Scientist: An arginine juts from a helix in this site on a lumazine-binding family protein from Lysobacter.

The target is: MLASALVLLLPWCGAAAQAQAAPSPEANKLVPTASAEDYAAVRKVLDRYIEAGRQGKSELMRTAFLPQATIHGLAPDGSLSGGPIRSLFDYIDSAPAAKQLQAQIVSIEIVGSVAQVRVESDHWNGARYSDLFQLLKVGGEWKILSKIYHTH

The starting antibody Fv is: VH: EVQLVQSGAEVKKPGSSVKVSCKASGGTFSYIITSWVRQAPGQGLEWMGGYTLAKRTANYAQKFQGRVTITADESTSTAYMELSSLRSEDTAVYYCARLSIEFGGPGGPPLEVKEYWGQGTLVTVSS VL: DIQMTQSPSSLSASVGDRVTITCRASQSIWDFINWYQQKPGKAPKLLIYDADTLLSGVPSRFSGSGSGTDFTLTISSLQPEDFATYYCQQRDGGLRTFGQGTKLEIK

A model of the two together, with the target as the first chain:
């Protein structure tokens, strides 16, 4: 009967985000909890990224990203590759749709207005990727600011 | 060096169809986006549609949806554009263009961008 | 389809002048804009890809800028071979749309 209460591994609310300034008593009352709705919203953002890859249509992922977002990783020769997020959109729109893509959102960590997400992708047109995303909650909506990837 | 050679000029009657070919020769035939662009006498450029080779799909401008069909034959390196229900205002030079982009990695900036154009095909529609 | 409003429609200039041509998209197209040059009787030539990337062999006097809805092509010091018609082209979402063109004429 009470075992389900122990499964709720809710992140502690707001404490880490307030390390730089001492909160006033009034500020503590206004800090929203990291809720099931926040985790669901972050997951939906990543679902748009994944579905855009599966369909080969960057249009499906564009609202998931801030205009300032970036993508980086290493090329096969070890050199740095990446730049503004539009490069990802170009790639998605030029490459085959990854119809067999199997992607898993492995972790979601939320601290106030900041989130980190790890996605493991297999069968992306014969390749396997590990992606780390950083997100911000801007104007009440979660958006991706950074994607860093590893090609296996 | 890549060269795009289009089929010759055509004179057509209103209500008929025209099919213009665009054969690529020389160079590499990497992943490409082929566009069909027309230009009426004294007018600007008008994009009709394109074909994304890696996806094997075509997209069409709304103005031409239902009248234009764009296909490709990979075995002959030839693209085709067919325009049906011709009208006098379809009199134009029809160009094929081929855009090739090489990426440094998934989502990386382009390492190289090249675009090739055919010589154009004049289609005249008159009664 | 996304509309592209290009201005001016024509422009007279002298060799050595700095020239700017602008395009406005009817909605945000991020940086997905190309710039073309066309001389009479010839096929268009792609100069700039994705707002600011010069194609190989394009002189450095050509530059592009802008993002979102407002974009500019600049020729920093006009040369005799630059008299032509210039077109912007948006390419967002698998469709493409040309602007109306800007005819650049010798003054």
């Amino acid at each position: 009967m009470l075992a389900s209460a122990l499964v709720l591994l809710l992140p502690w609310c707001g404490a880490a985000a307030q390390a730089q300034a001492a909160p006033s008593p009034e500020a503590n009352k206004l800090v929203p909890t990291a809720s099931a709705e926040d985790y669901a919203a972050v997951r939906k953002v990543l679902d748009r990224y994944i579905e855009a890859g599966r369909q080969g249509k960057s249009e499906l992922m564009r609202t998931a990203f801030l205009p300032q977002a970036t993508i980086h990783g290493l090329a096969p020769d070890g050199s740095l590759s990446g730049g503004p997020i539009r490069s990802l959109f170009d790639y998605i729109d030029s490459a085959p749709a990854a119809k067999q893509l199997q992607a898993q959102i492995v972790s979601i960590e939320i601290v106030g207005s900041v989130a980190q997400v790890r996605v493991e992708s297999d069968h992306w047109n014969g390749a396997r990727y590990s992606d780390l995303f950083q997100l911000l909650k801007v104007g009440g909506e979660w958006k991706i600011l950074s994607k860093i990837y590893h090609t296996h | 060096e890549v060269q795009l050679v289009q089929s010759g000029a055509e004179v057509k009657k209103p209500g008929s169809s025209v099919k213009v070919s665009c054969k690529a020769s020389g160079g590499t035939f990497s992943y490409i986006i082929t566009s069909w662009v027309r230009q009426a006498p004294g007018q600007g450029l008008e994009w009709m549609g394109g074909y994304t080779l890696a996806k094997r799909t075509a997209n069409y401008a709304q103005k031409f949806q239902g009248r234009v069909t764009i296909t490709a034959d990979e075995s002959t390196s030839t693209a085709y554009m067919e325009l049906s229900s011709l009208r006098s205002e379809d009199t134009a030079v029809y160009y094929c263009a081929r855009l090739s982009i090489e990426f440094g990695g998934p989502g990386g900036p382009p390492l190289e961008v090249k675009e090739y154009w055919g010589q154009g095909t004049l289609v005249t529609v008159s009664s | 389809d996304i509309q592209m409003t290009q201005s001016p429609s024509s422009l007279s200039a002298s060799v050595g002048d700095r020239v700017t041509i602008t395009c406005r998209a009817s909605q945000s197209i991020w940086d997905f804009i190309n710039w073309y040059q066309q001389k009479p009787g010839k096929a268009p030539k792609l100069l700039i890809y994705d707002a600011d990337t010069l194609l190989s062999g394009v002189p450095s006097r050509f530059s592009g800028s802008g993002s979102g809805t407002d974009f500019t092509l600049t020729i920093s010091s006009l040369q005799p071979e630059d008299f032509a018609t210039y077109y912007c082209q948006q390419r967002d979402g698998g469709l493409r749309t040309f602007g109306q063109g800007t005819k650049l004429e010798i003054k």

What meets that arginine?

Colleague: Target R86 forms salt bridges with light-chain D31 and D52. All structures and binding outcomes here are computed, not measured. Numbering runs sequentially along each chain, and residues without a chain label are the target's.

Scientist: What about light-chain D to R at position 31 and R to S at position 91?

Colleague: The originals form salt bridges with R86 and D90, respectively. This candidate is predicted to bind far more weakly, with no reliable placement. Losing both charge pairs probably contributes.

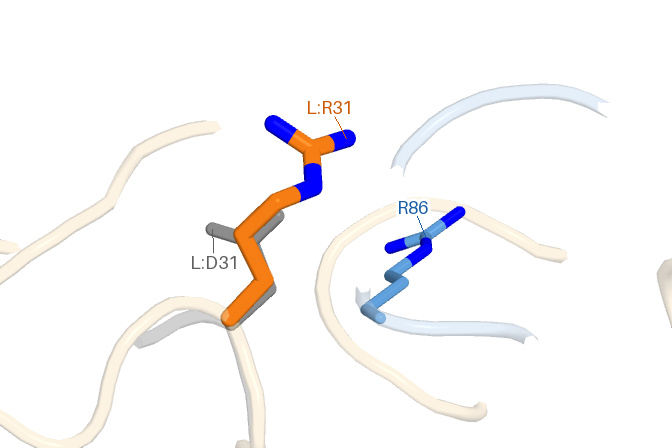
Light-chain D to R at position 31, with the old side chain gray, the new one orange and target R86 blue. Only one of the repeated predictions is pictured each time, with dashes for its possible hydrogen bonds; the text counts only contacts that most of the models share.

Scientist: And heavy-chain A to G at position 54 and S to E at position 100, with light-chain D to N at position 31?

Colleague: The alanine rests against A95 and P96, the serine has no steady contact, and the aspartate pairs with R86. Together, the changes are predicted to weaken binding. The pose is uncertain, but lost packing or charge could be responsible.

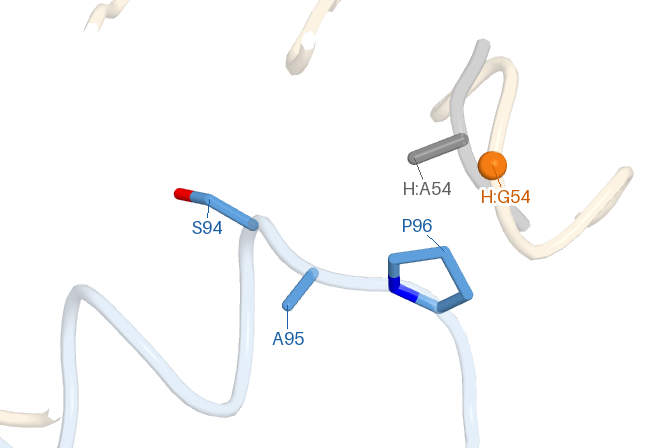
Heavy-chain A to G at position 54, near target S94, A95 and P96.

Scientist: Heavy-chain K to L at position 55, I to V at position 101 and P to W at position 106?

Colleague: The lysine hydrogen-bonds to the backbone of G56, I92 and A95, the isoleucine grazes S94, and the proline lies against Y91, Y129 and Y149. The candidate is predicted to bind much more weakly, without a settled pose. Leucine cannot supply those hydrogen bonds, and tryptophan may be too bulky.

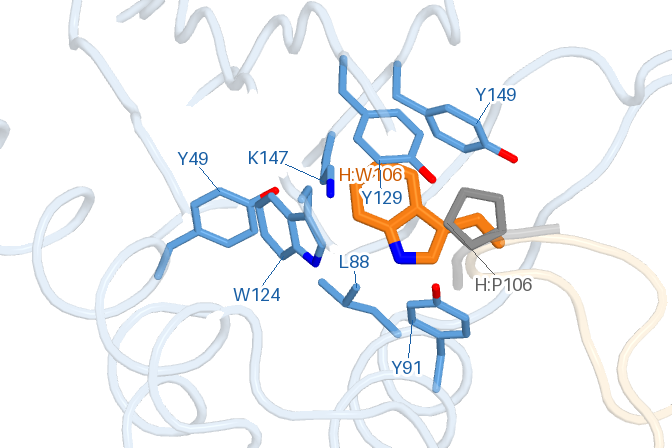
Heavy-chain P to W at position 106, among target Y91, Y129 and Y149.

Scientist: Light-chain Y to F at position 49 and D to T at position 52?

Colleague: The framework tyrosine brushes D90, and the aspartate pairs with R86. Predicted binding is about the same, so the starting design remains the template. Phenylalanine still brushes D90, while threonine makes no steady contact, suggesting this salt bridge is dispensable.

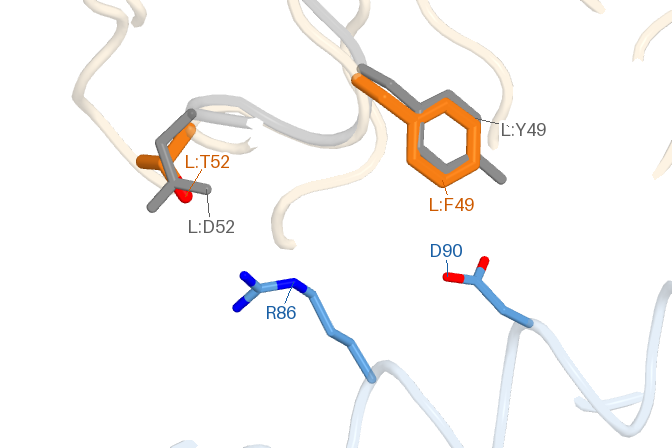
Light-chain Y to F at position 49 and D to T at position 52, with target R86 and D90.

Scientist: Heavy-chain P to L at position 109, with light-chain W to H at position 30 and D to T at position 31?

Colleague: The proline touches G82, the tryptophan covers R62, P67, I85 and F89, and the aspartate holds R86. This combination is predicted to weaken binding greatly. No dependable pose emerges, though the smaller ring and missing charge are plausible causes.

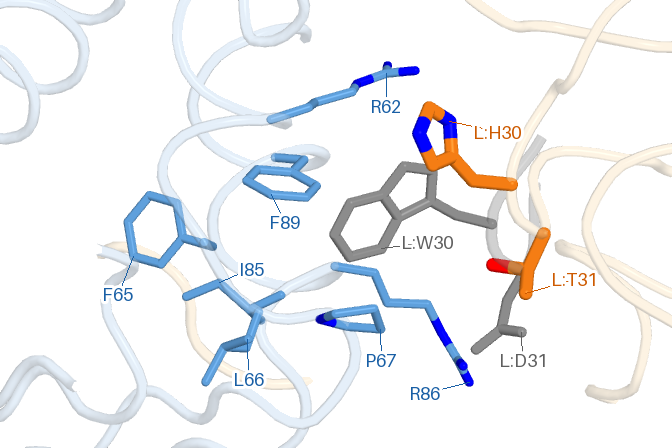
Light-chain W to H at position 30 and D to T at position 31, with target R62, R86 and F89.

Scientist: Heavy-chain G to Q at position 104 and P to L at position 106?

Colleague: In CDR-H3, the glycine skims A75 and S81, and the proline meets the three tyrosines. This candidate is predicted to bind more tightly and becomes the template. Glutamine hydrogen-bonds to S81, leucine nestles against Y91, W124 and Y129, and heavy-chain G107 gains a backbone bond to S87. Either change could be responsible.

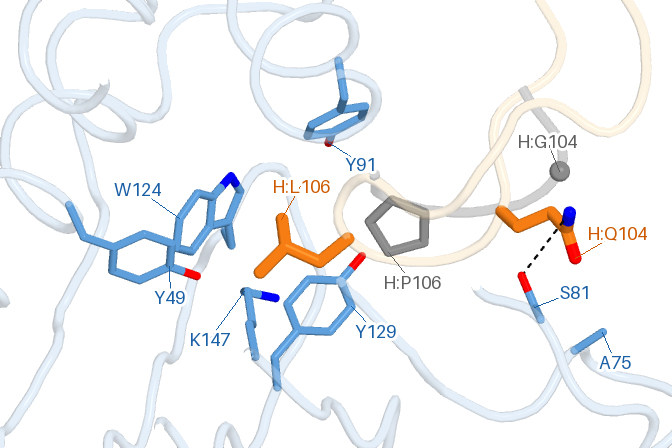
Heavy-chain G to Q at position 104 and P to L at position 106, with target S81, Y91 and W124.

Scientist: What does heavy-chain K to Y at position 55 do?

Colleague: It removes the CDR-H2 lysine bonded to G56, I92 and A95, and is predicted to weaken binding sharply. Placement is unreliable, but a tyrosine hydroxyl probably cannot satisfy several backbone carbonyls as lysine's ammonium group can.

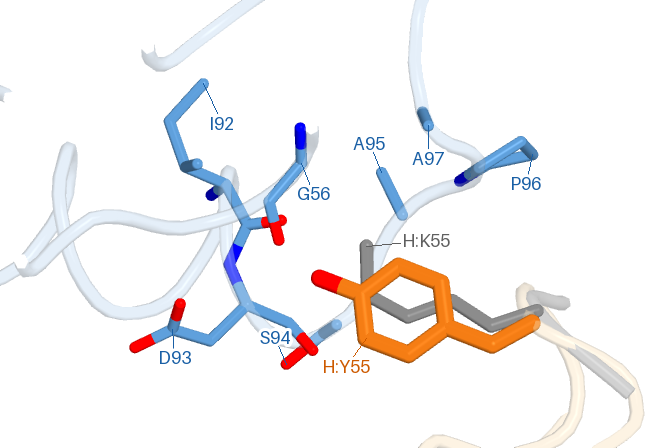
Heavy-chain K to Y at position 55, overlaid on the template's pose near target G56, I92 and A95.

Scientist: Heavy-chain L to P at position 106, with light-chain W to Y at position 30?

Colleague: The leucine contacts Y91, W124 and Y129, and the tryptophan R62, P67 and F89. The candidate is predicted to bind more weakly. Proline regains its tyrosines and adds a backbone bond to Y149, but the new tyrosine reaches only F89. Reduced packing may explain the loss.

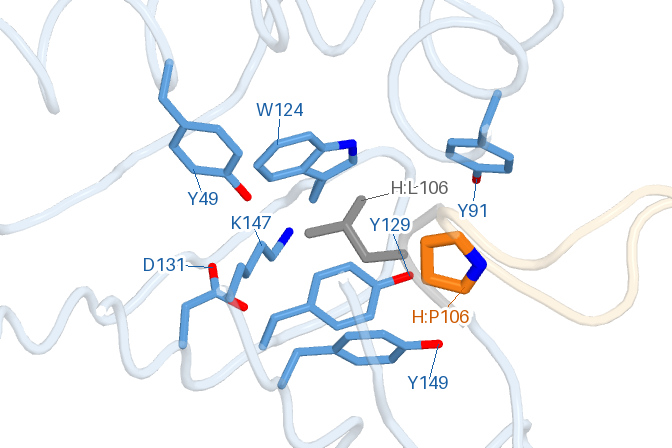
Heavy-chain L to P at position 106, among target Y91, W124, Y129 and Y149.

Scientist: And light-chain D to R at position 31 alone?

Colleague: That CDR-L1 aspartate pairs with R86. Replacing it is predicted to weaken binding severely, leaving no trustworthy pose. Attraction probably turns into repulsion between two arginines.

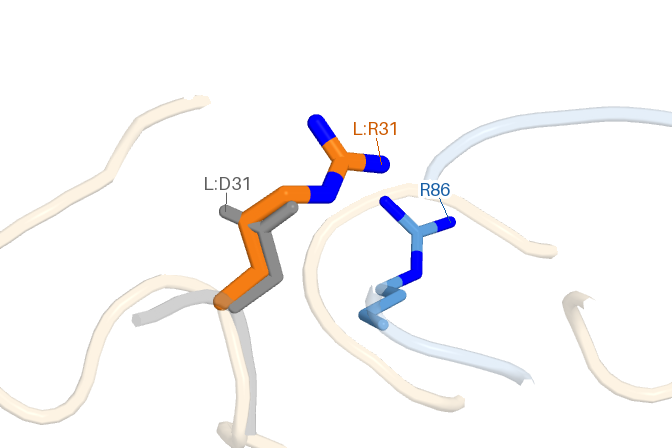
Light-chain D to R at position 31, overlaid on the template's pose beside target R86.

Scientist: Heavy-chain T to I at position 52?

Colleague: The threonine leans on S94. Predicted binding holds level, and the template stays. Isoleucine makes the same contact, so the hydroxyl seems unnecessary.

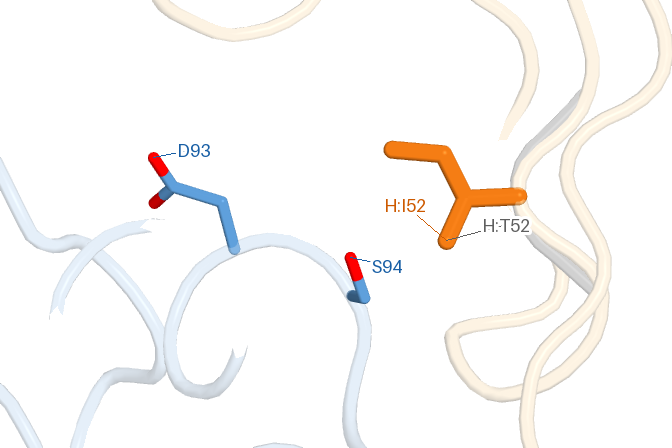
Heavy-chain T to I at position 52, near target D93 and S94.

Scientist: Heavy-chain G to L at position 105?

Colleague: The glycine lightly touches Y91, Y129, Y149 and T151. Predicted binding is essentially unchanged, and the change is dropped. Leucine only grazes Y149 and T151, apparently adding little useful packing.

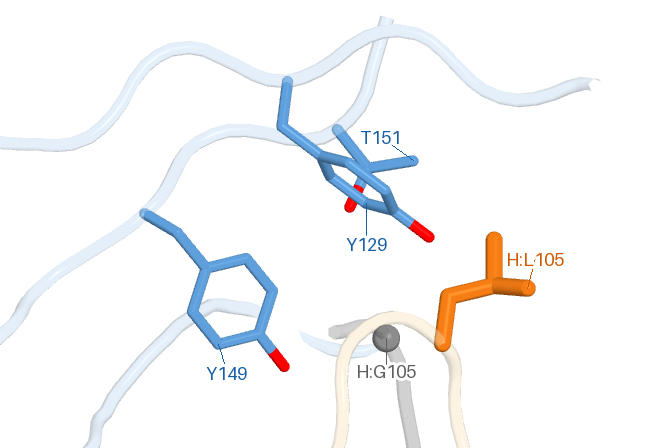
Heavy-chain G to L at position 105, near target Y129, Y149 and T151.

Scientist: Heavy-chain A to W at position 54 and G to F at position 107, with light-chain D to W at position 31?

Colleague: The alanine meets A95 and P96, the glycine backbone bonds to S87 and L88, and the aspartate pairs with R86. This candidate is predicted to bind far more weakly. Its pose is unresolved, but three large rings may add crowding to the lost salt bridge.

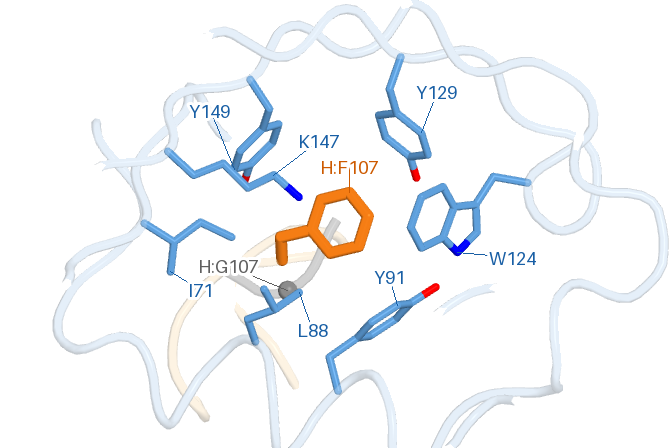
Heavy-chain G to F at position 107, near target L88, Y91 and W124.

Scientist: How about heavy-chain G to H at position 107?

Colleague: That replaces the same glycine bonded to S87 and L88. Predicted binding is comparable, so the template stands. Histidine fits against L88, Y91, W124 and Y129 and hydrogen-bonds to W124 and K147, but losing the backbone bonds may offset those gains.

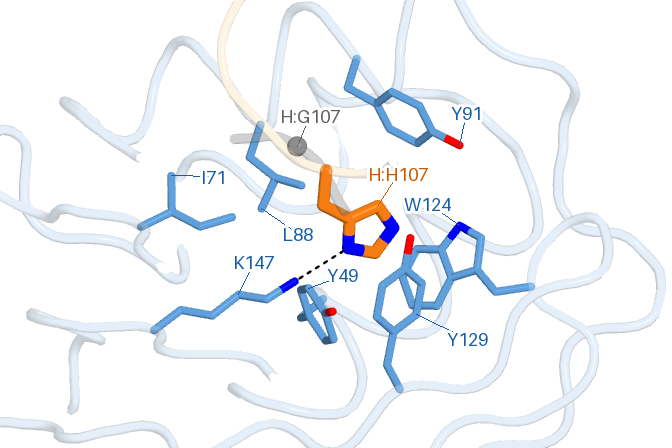
Heavy-chain G to H at position 107, among target Y91, W124 and K147.

Scientist: Heavy-chain G to S at position 105 and L to P at position 106, with light-chain W to Y at position 30?

Colleague: The glycine skims the tyrosine cluster, the leucine meets Y91, W124 and Y129, and the tryptophan covers R62, P67 and F89. This set is predicted to strengthen binding and becomes the template. Serine hydrogen-bonds to S81 and Y149, proline's backbone to Y149, and tyrosine to the backbone of R86. The other two changes lose ground without serine, so it makes the difference here, probably through its small, polar side chain.

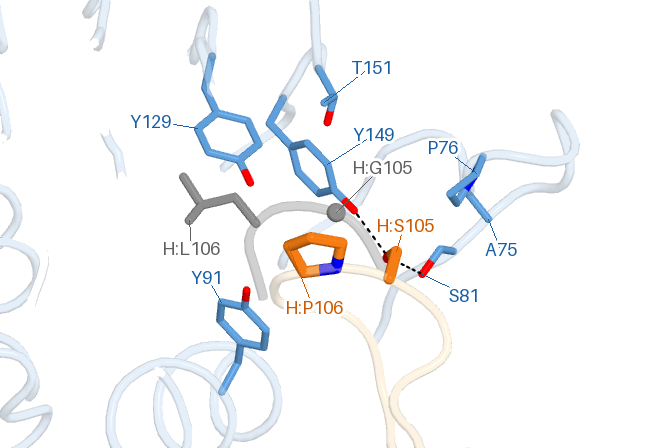
Heavy-chain G to S at position 105 and L to P at position 106, with target S81, Y91 and Y149.

Scientist: Heavy-chain P to L at position 110?

Colleague: This proline has no lasting target contact. The candidate is predicted to bind more tightly and is carried forward. Leucine only brushes D90, which hardly explains the gain. Heavy-chain Y31 now lies against Y91, S94 and A95, so the loops may settle differently.

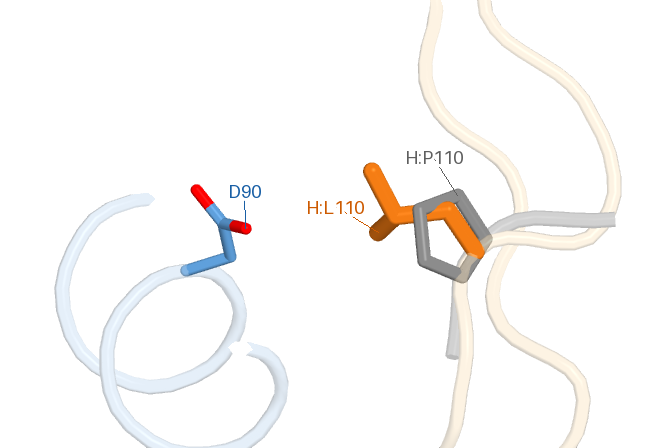
Heavy-chain P to L at position 110, near target D90.

Scientist: Light-chain G to L at position 93?

Colleague: This CDR-L3 glycine just reaches E59. The change is predicted to weaken binding. Leucine presses against E59 and R62, but heavy-chain contacts with Y91, A95 and S87 are lost, perhaps because its bulk shifts the antibody.

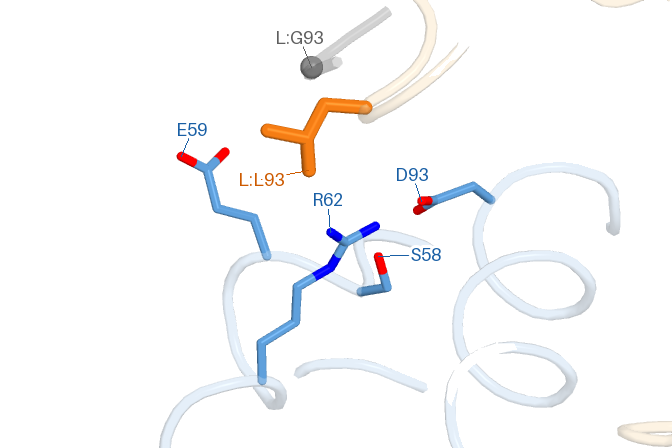
Light-chain G to L at position 93, near target E59 and R62.

Scientist: Which design is best overall?

Colleague: It carries heavy-chain Q104, S105 and L110 with light-chain Y30, and is predicted to bind far more tightly than the start, with a confidently modelled interface.

Its sequence is: VH: EVQLVQSGAEVKKPGSSVKVSCKASGGTFSYIITSWVRQAPGQGLEWMGGYTLAKRTANYAQKFQGRVTITADESTSTAYMELSSLRSEDTAVYYCARLSIEFQSPGGPLLEVKEYWGQGTLVTVSS VL: DIQMTQSPSSLSASVGDRVTITCRASQSIYDFINWYQQKPGKAPKLLIYDADTLLSGVPSRFSGSGSGTDFTLTISSLQPEDFATYYCQQRDGGLRTFGQGTKLEIK

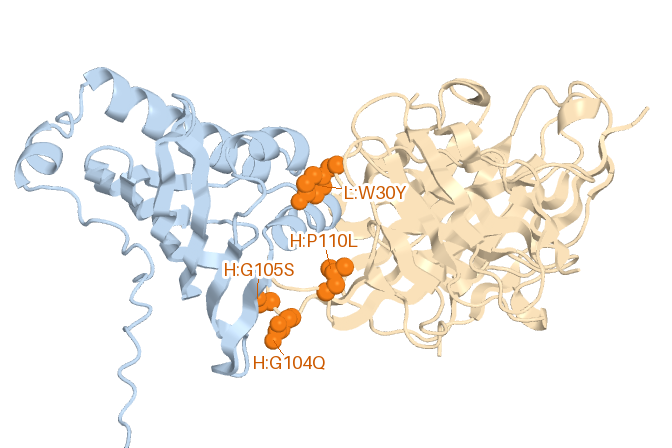
The final complex, with the target pale blue, the binder pale orange and side chains differing from the start as orange spheres.

Scientist: So what does this target want?

Colleague: The predictions favor complementary charges: acidic light-chain D31 against R86, light-chain D92 against R62, and basic light-chain R91 against D90 and D93, though only the first is varied alone. An aromatic at light-chain position 30 covers F89, and heavy-chain K55 supplies hydrogen bonds to the target backbone.

In CDR-H3, they favor polar heavy-chain Q104 and S105 near S81, heavy-chain F103 with proline or leucine at position 106 against Y91, and leucine at position 110. They argue against reversing the charge of light-chain D31, putting tyrosine in place of heavy-chain K55, or adding bulk at light-chain G93. Extra contacts alone do not guarantee tighter predicted binding.